# Nanobody substitutions at a helical surface of a Megasphaera Rpn protein

The target was an Rpn family recombination-promoting nuclease/putative transposase from Megasphaera.

Target sequence, possibly a single domain: MSDPVMKEVVNAEMAFTEDEIMRRQYAQREKALRDYRSDMAEARREGEQKGRREGEQKGRREGEQKGRREEKVSIAVNMLRLGIDVSHITAATGLSIADVELLKAKLT

Starting nanobody, numbered sequentially along the chain: QLQLVESGGGLVQAGGSMRLSCAASRNPSLYITGWHRQAPGKQRELVAKILLGFTDYADSVKGRFTISRDNTKNTVYLQMNSLKVEDTAVYYCAADNPFSPDLYWGQGTQVTVSS

This is the structural model for those sequences.
Amino acid sequence: MSDPVMKEVVNAEMAFTEDEIMRRQYAQREKALRDYRSDMAEARREGEQKGRREGEQKGRREGEQKGRREEKVSIAVNMLRLGIDVSHITAATGLSIADVELLKAKLT
Amino acid sequence: QLQLVESGGGLVQAGGSMRLSCAASRNPSLYITGWHRQAPGKQRELVAKILLGFTDYADSVKGRFTISRDNTKNTVYLQMNSLKVEDTAVYYCAADNPFSPDLYWGQGTQVTVSS
């Protein structure tokens, strides 16, 4: 139904109805996006957890730890090459200060 | 224990190219792996090294030599281009653990560059 309140006759009606529809559609879309992101985050956590467990029946804790350490070392090497100091590298990678200092010494 | 076996050395004319290979007995990905060389009467010197994609070269070989790694074969390569007589040496593969004193060497392979 048209409502000629503060807006143009047709535009006010459509803007008022459109405004309510737009707000509801936006809210529904935002909820759907939040729900999707939450579902994807949960599925990712579950998939990562399952993959870890299933890989661990055979794939050993040592193999996964080696892979994670390789990534940390790779990041640390890149940061050392960029001249980033040891404290930032330890914070970014989780490697100990001692390990980063050893790595730096061997790479220079 | 990590075993390293070099191959690919031999005789080559100056200006030529040669590729050395270093096969590791297991995955050397967390080792600084690379090539050193020792010419007669000289000290062994680093030529090139690689760790997880990071590479570094001696100044004397920059632009001519390329180190690379094939993780599926646990093998490190040294591609040597524009070879010079002064590149003549025994080339050794090495694997150096950055977090421990572990250091492993191959047997060496002779590279002879004739003029």

All structures and outcomes were computational predictions, and none was confirmed by experiment.

## The CDR2 and CDR3 hydrophobic contacts

The first design carried L51K/F54I/F99Y. In the starting binder, L51 grazed target V73, V77, L103 and L107, F54 lay against target V77 and R81, and F99 rested on target V73, D99 and L103. Predicted binding was much weaker, and the nanobody could not be placed reliably. A lysine facing nonpolar residues may have been costly, although any of the substitutions could have contributed.

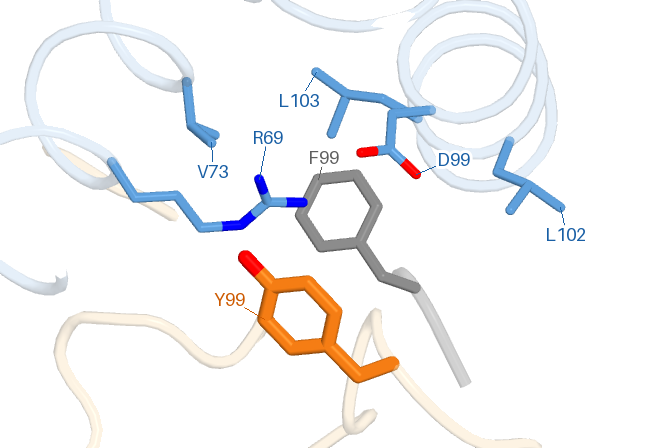
F99Y overlaid on the earlier pose, with the old side chain in gray, the new one in orange and target R69, V73, D99, L102 and L103 in blue. Only one of the repeated predictions is pictured each time, with dashes for its possible hydrogen bonds; some don't hold up in repeat predictions, and the text doesn't count them.

N27E/F54Y/P98Y altered binder F54 together with N27, which brushed target K66, and P98, which sat against target L103 and K106. This was a far poorer predicted binder than the start. With no dependable complex to inspect, the cause remained open.

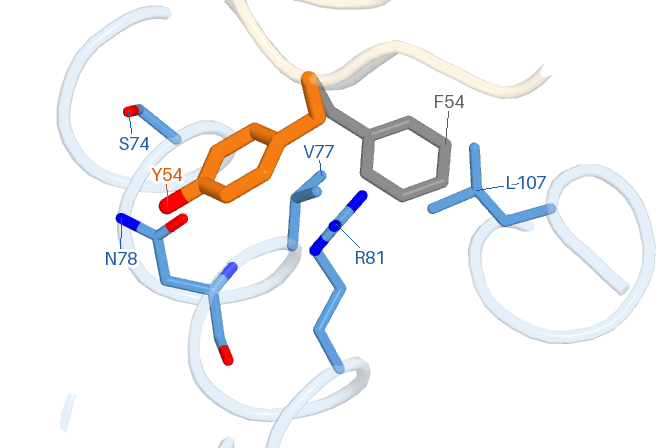
F54Y on the earlier pose, beside target V77, R81 and L107.

F99Y alone added a hydroxyl to the binder ring that met target V73, D99 and L103. Predicted binding was sharply reduced, and no credible binding mode emerged. The site probably had little room for the hydroxyl, or buried it without a suitable partner. This substitution would have been enough to account for the first design's result.

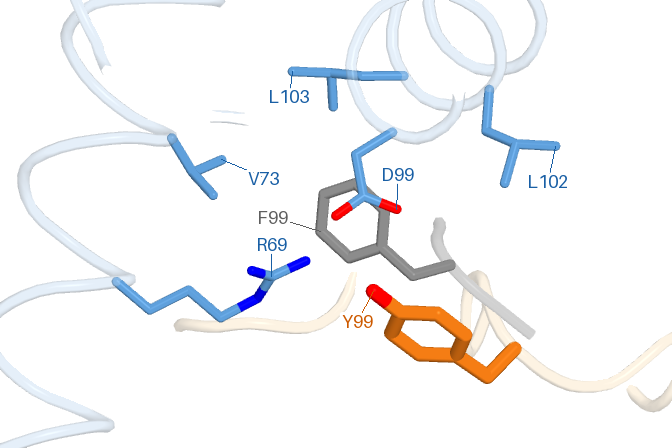
F99Y on the earlier pose, among target V73, D99 and L103.

L51V/F99M shortened the binder's lightly engaged leucine and put a flexible chain in place of the ring against target V73, D99 and L103. Again predicted binding fell far below that of the start, leaving the pose uncertain. Both replacements were nonpolar, which suggested that shape mattered at one or both positions.

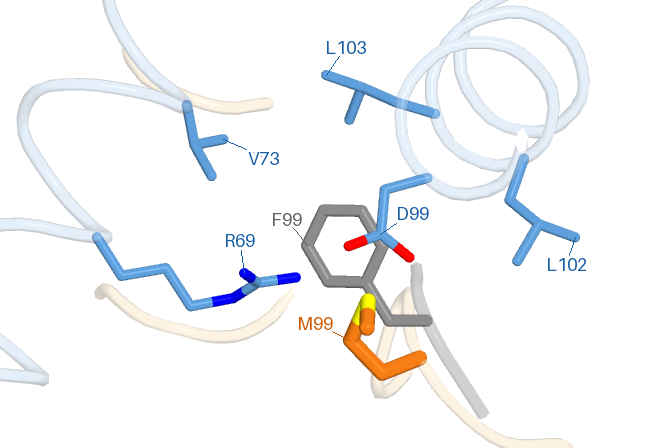
F99M on the earlier pose, near target V73, D99 and L103.

In L51H/P98I/F99R, each of the replaced binder residues had bordered target L103. The design was a much poorer predicted binder and had no well-defined position on the target. Arginine might in principle have paired with target D99, but it also brought a charge to a largely nonpolar site. Its effect could not be separated from the others.

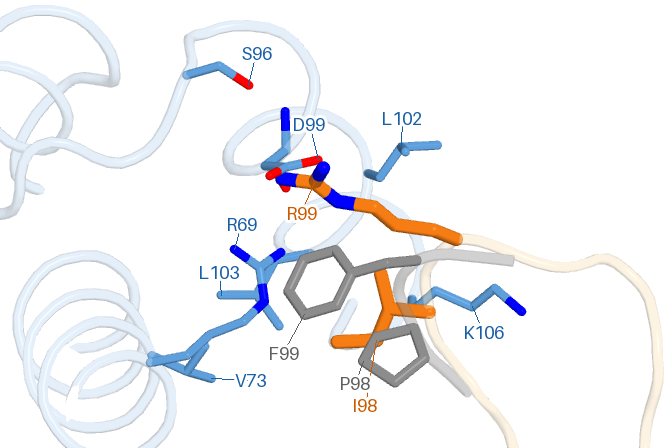
F99R and P98I on the earlier pose, with target V73, D99, L103 and K106.

I32P/L51I replaced binder I32, which leaned on target K106, and changed the branching of the leucine near target V77 and L107. A large reduction in predicted binding followed, with no trustworthy pose. Proline lacks a backbone amide hydrogen and may have disturbed the strand leaving CDR1, though it was not tested alone.

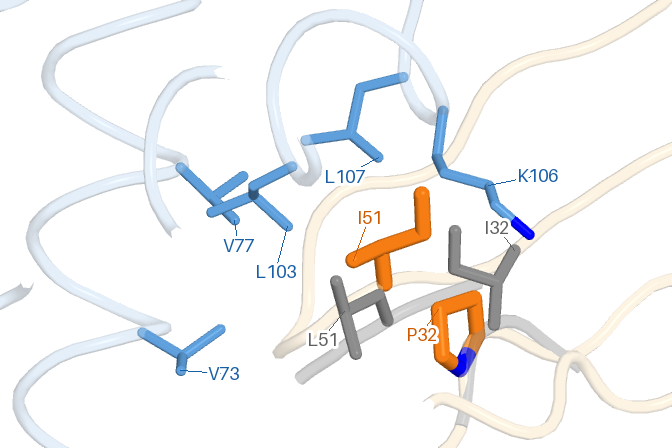
L51I and I32P on the earlier pose, facing target V73, V77, K106 and L107.

F54W/D96G/P98G enlarged the binder ring against target V77 and R81. It also removed binder D96, which formed a salt bridge with target K106, and the proline against target L103 and K106. Predicted binding was far weaker, and the complex could not be modelled with confidence. The glycines plausibly sacrificed side-chain contacts while loosening CDR3.

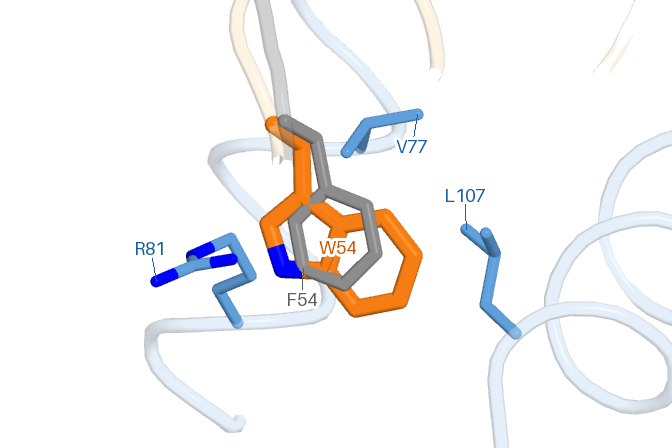
F54W on the earlier pose, beside target V77, R81 and L107.

F54W/S100T paired the same ring enlargement with a change at binder S100, which only skimmed target K106. Predicted binding improved, and this design became the running best. W54 kept the contacts with target V77 and R81 and reached L107, whereas T100 made no persistent contact. The broader indole was the likelier contributor, although it was not isolated. The result also pointed to the glycines as the preceding design's liability.

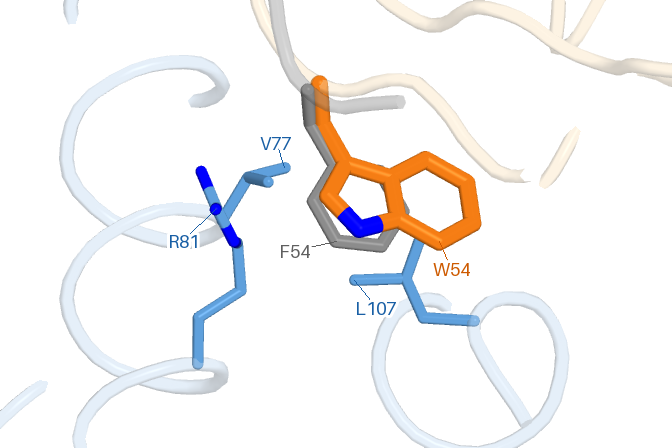
F54W with target V77, R81 and L107.

On this background, S29Y/L51Y/F99Y replaced the binder serine that hydrogen-bonded to target E70, the leucine near target V77 and the phenylalanine against target L103. It was a far poorer predicted binder than the running best, without a reliable pose. F99Y had already been damaging alone, so little could be inferred about the other tyrosines.

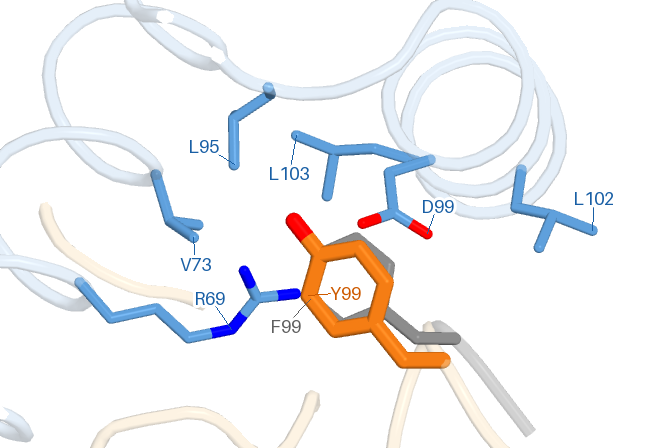
F99Y on the earlier pose, with target V73, L95, D99 and L103.

P98V changed only the binder proline that lay against target L103 and K106. Predicted binding was stronger, and V98 joined W54 and T100 in the running best. Valine kept the L103 contact but no longer rested on K106. Binder N97 regained a backbone hydrogen bond to target K106, binder T100 formed one too, and binder F99 shifted from target L103 to L95. Releasing proline's constraint while retaining a nonpolar side chain probably let CDR3 settle more favorably.

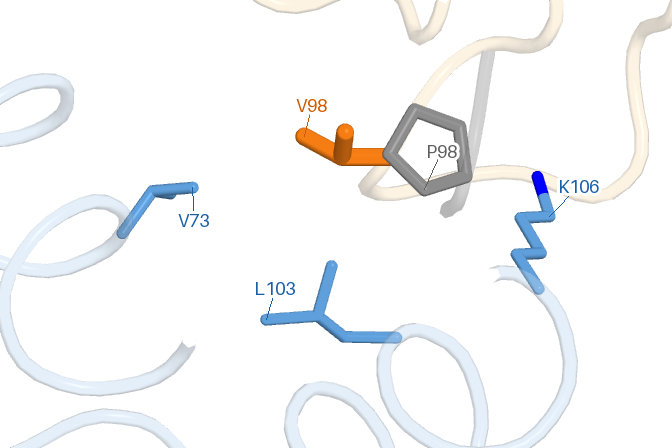
P98V beside target V73, L103 and K106.

## The charged borders and neighboring loop positions

L30D put a carboxylate in place of the binder leucine spanning target R69, E70 and V73. Predicted binding was greatly reduced. D30 formed a salt bridge with target R69 but lost the leucine's packing. An ion pair, which must compete with water, apparently could not replace that nonpolar coverage.

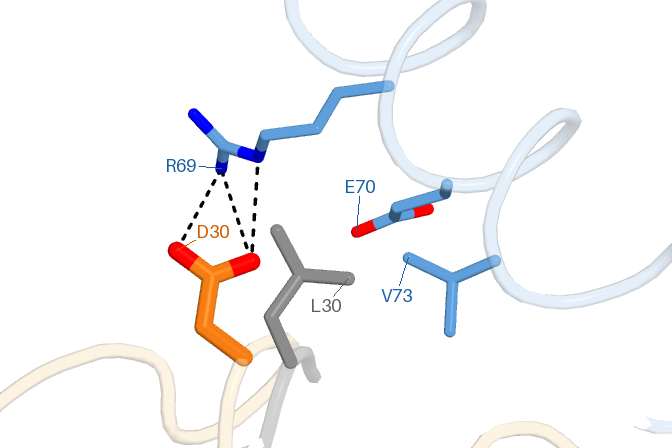
L30D with target R69, E70 and V73.

N27E/W54D/T100F changed binder N27 at the edge of target K66, W54 against target V77 and R81, and T100 with its backbone hydrogen bond to target K106. Predicted binding was essentially unchanged, and the running best was retained. E27 formed a salt bridge with target K66 but approached the like-charged E70, while D54 still touched target V77 and paired with R81. F100 had no lasting contact, and binder N97 and F99 lost their respective links to target K106 and L95. The new ion pairs may have offset these losses.

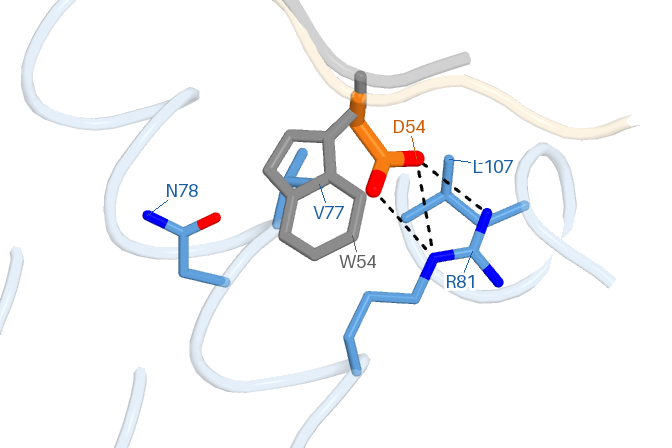
W54D with target V77, N78, R81 and L107.

P101D replaced a binder proline that made only glancing contact with target K106. It left predicted binding about the same and was not adopted at this step. The aspartate stayed equally peripheral and formed no salt bridge, which probably explained why the complementary charge achieved so little.

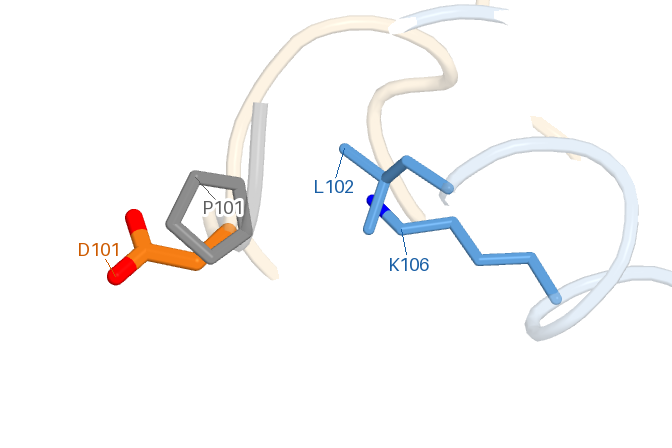
P101D near target L102 and K106.

S29T/V98T added a methyl group to binder S29, then hydrogen-bonded to target K66 and E70, and introduced a hydroxyl at binder V98, against target L103. Predicted binding was much weaker, with no convincing placement of the nanobody. Crowding at position 29 or polarity beside the target leucine could each have been responsible.

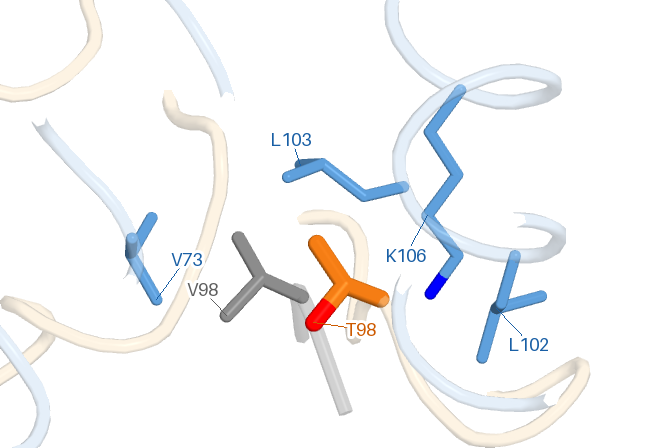
V98T on the earlier pose, near target V73, L103 and K106.

N27H/L52I/D56Y involved binder N27, marginally in contact with target K66, L52, seated on target E70, V73 and S74, and D56, which had no consistent partner. The result was a far poorer predicted binder. I52 retained target V73 and S74 but lost E70, and neither H27 nor Y56 engaged the target steadily. Leucine's shape may have fitted better, but these modest contact changes did not fully explain so large a decline.

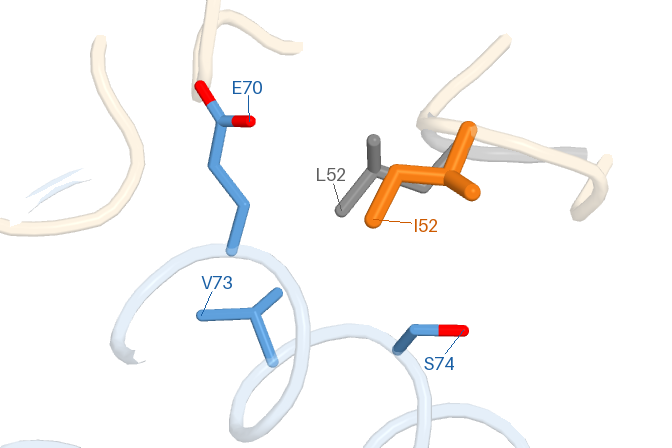
L52I with target E70, V73 and S74, the old binder overlaid on the new pose.

P28T/T33V/P101D revisited the binder proline near target K106 and changed binder P28 and T33, neither of which had a stable target contact. Predicted binding improved, and all three substitutions entered the running best. None of the new residues held a contact, but binder N27 gained a hydrogen bond to target K66, and binder K49 gained one to the backbone of target L107. Since P101D alone had been neutral, an indirect effect on loop positioning involving T28 or V33 seemed plausible.

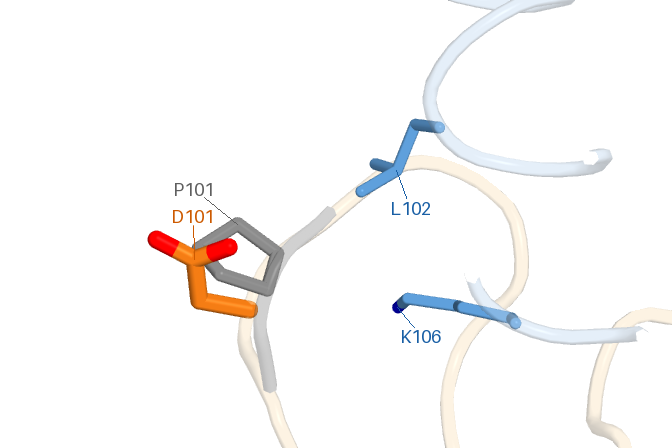
P101D alongside target L102 and K106.

## Contacts along the target helices

W54F/V98P restored the starting residues at binder W54, then against target V77, R81 and L107, and V98, against target L103. Predicted binding was far weaker than for the running best, and the pose became unreliable. This agreed with the earlier gains involving these positions, without showing which reversal cost more.

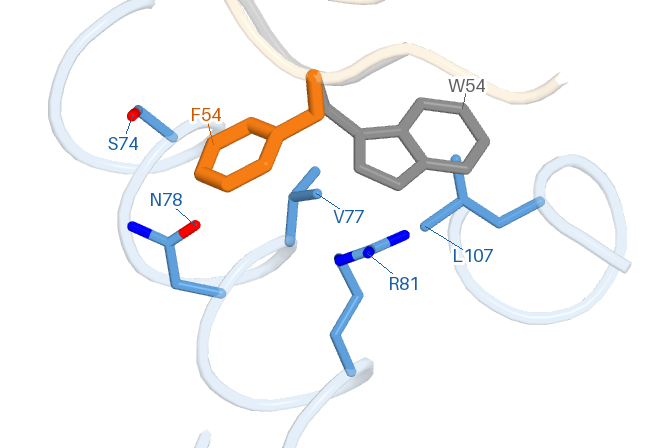
W54F on the earlier pose, beside target V77, R81 and L107.

S29D placed a negative charge where the binder serine hydrogen-bonded to target E70. Predicted binding was reduced. D29 formed a salt bridge with target K66 but also lay against the like-charged E70. Binder N27 lost its hydrogen bond to target K66, and binder L30 lost contact with target R69. Repulsion and the disturbance of CDR1 probably outweighed the new ion pair.

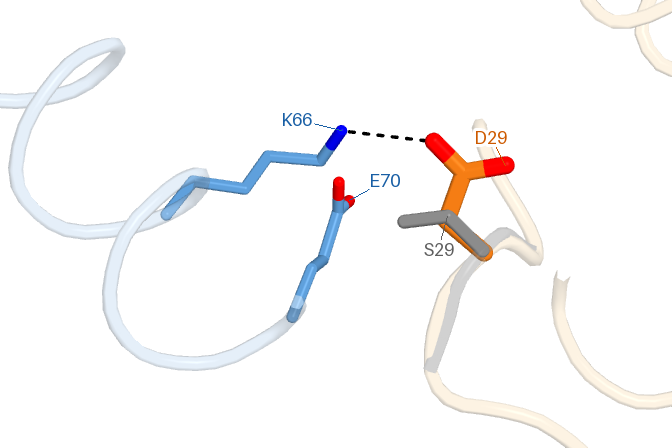
S29D with target K66 and E70.

L51M/L52S changed adjacent binder leucines, the first loosely touching target V73, V77, L103 and L107 and the second covering target E70, V73 and S74. The design was a poorer predicted binder. M51 settled against target V77 and L107, S52 hydrogen-bonded to target S74 and touched V77, and binder I32 reached target L107. However, position 52 no longer covered target E70 and V73, and binder N27, L30 and F99 lost their respective contacts with target K66, R69 and L95. Closer engagement on one side may have come at the expense of the other.

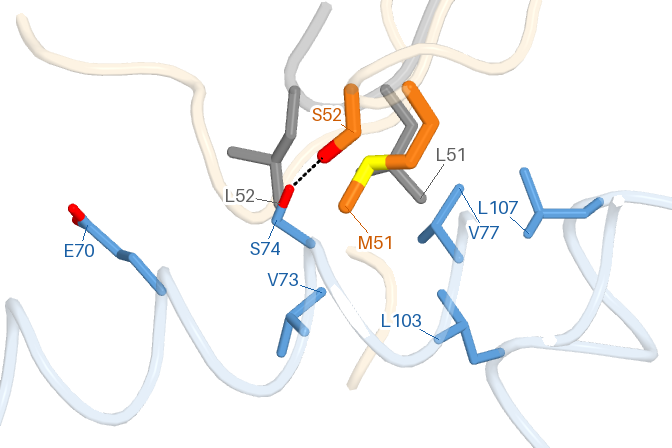
L52S and L51M with target E70, V73, S74, V77, L103 and L107.

## The interface as a whole

The best design overall carried P28T/T33V/F54W/P98V/S100T/P101D. Its predicted binding was much stronger than that of the start, and its interface was modelled with moderate confidence.

Its sequence was: QLQLVESGGGLVQAGGSMRLSCAASRNTSLYIVGWHRQAPGKQRELVAKILLGWTDYADSVKGRFTISRDNTKNTVYLQMNSLKVEDTAVYYCAADNVFTDDLYWGQGTQVTVSS

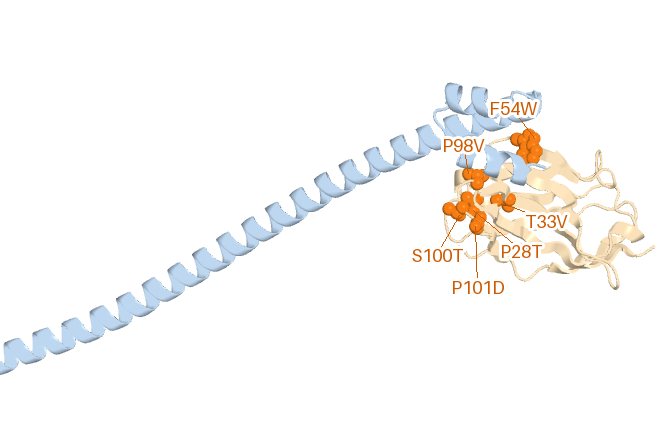
The whole final complex, with the target in pale blue, the binder in pale orange and side chains differing from the start as orange spheres.

The predictions favored closely fitted nonpolar side chains across the target helices. Binder L30 and L52 covered the region around target E70 and V73, V98 met target L103, and F99 lay among target R69, V73, L95 and D99. Single substitutions supported leucine over aspartate at position 30, valine over proline at 98 and phenylalanine over tyrosine at 99. Tryptophan at 54 suited target V77, R81 and L107, although an aspartate paired with R81 was tolerated in one combination.

Around this core, the favored design met the target's charges with polar groups. Binder N27 and S29 hydrogen-bonded to target K66 and E70, respectively. Target K106 was held by packing from binder I32, a salt bridge from D96 and backbone hydrogen bonds from N97 and T100, while binder K49 bonded to the neighboring target backbone.

The predictions argued against an acid at binder position 29 and against trading the packing of L30 for a salt bridge. Less certainly, because the substitutions came in combinations, they also disfavored glycines at 96 and 98, proline at 32 and replacement of the leucines at 51 and 52.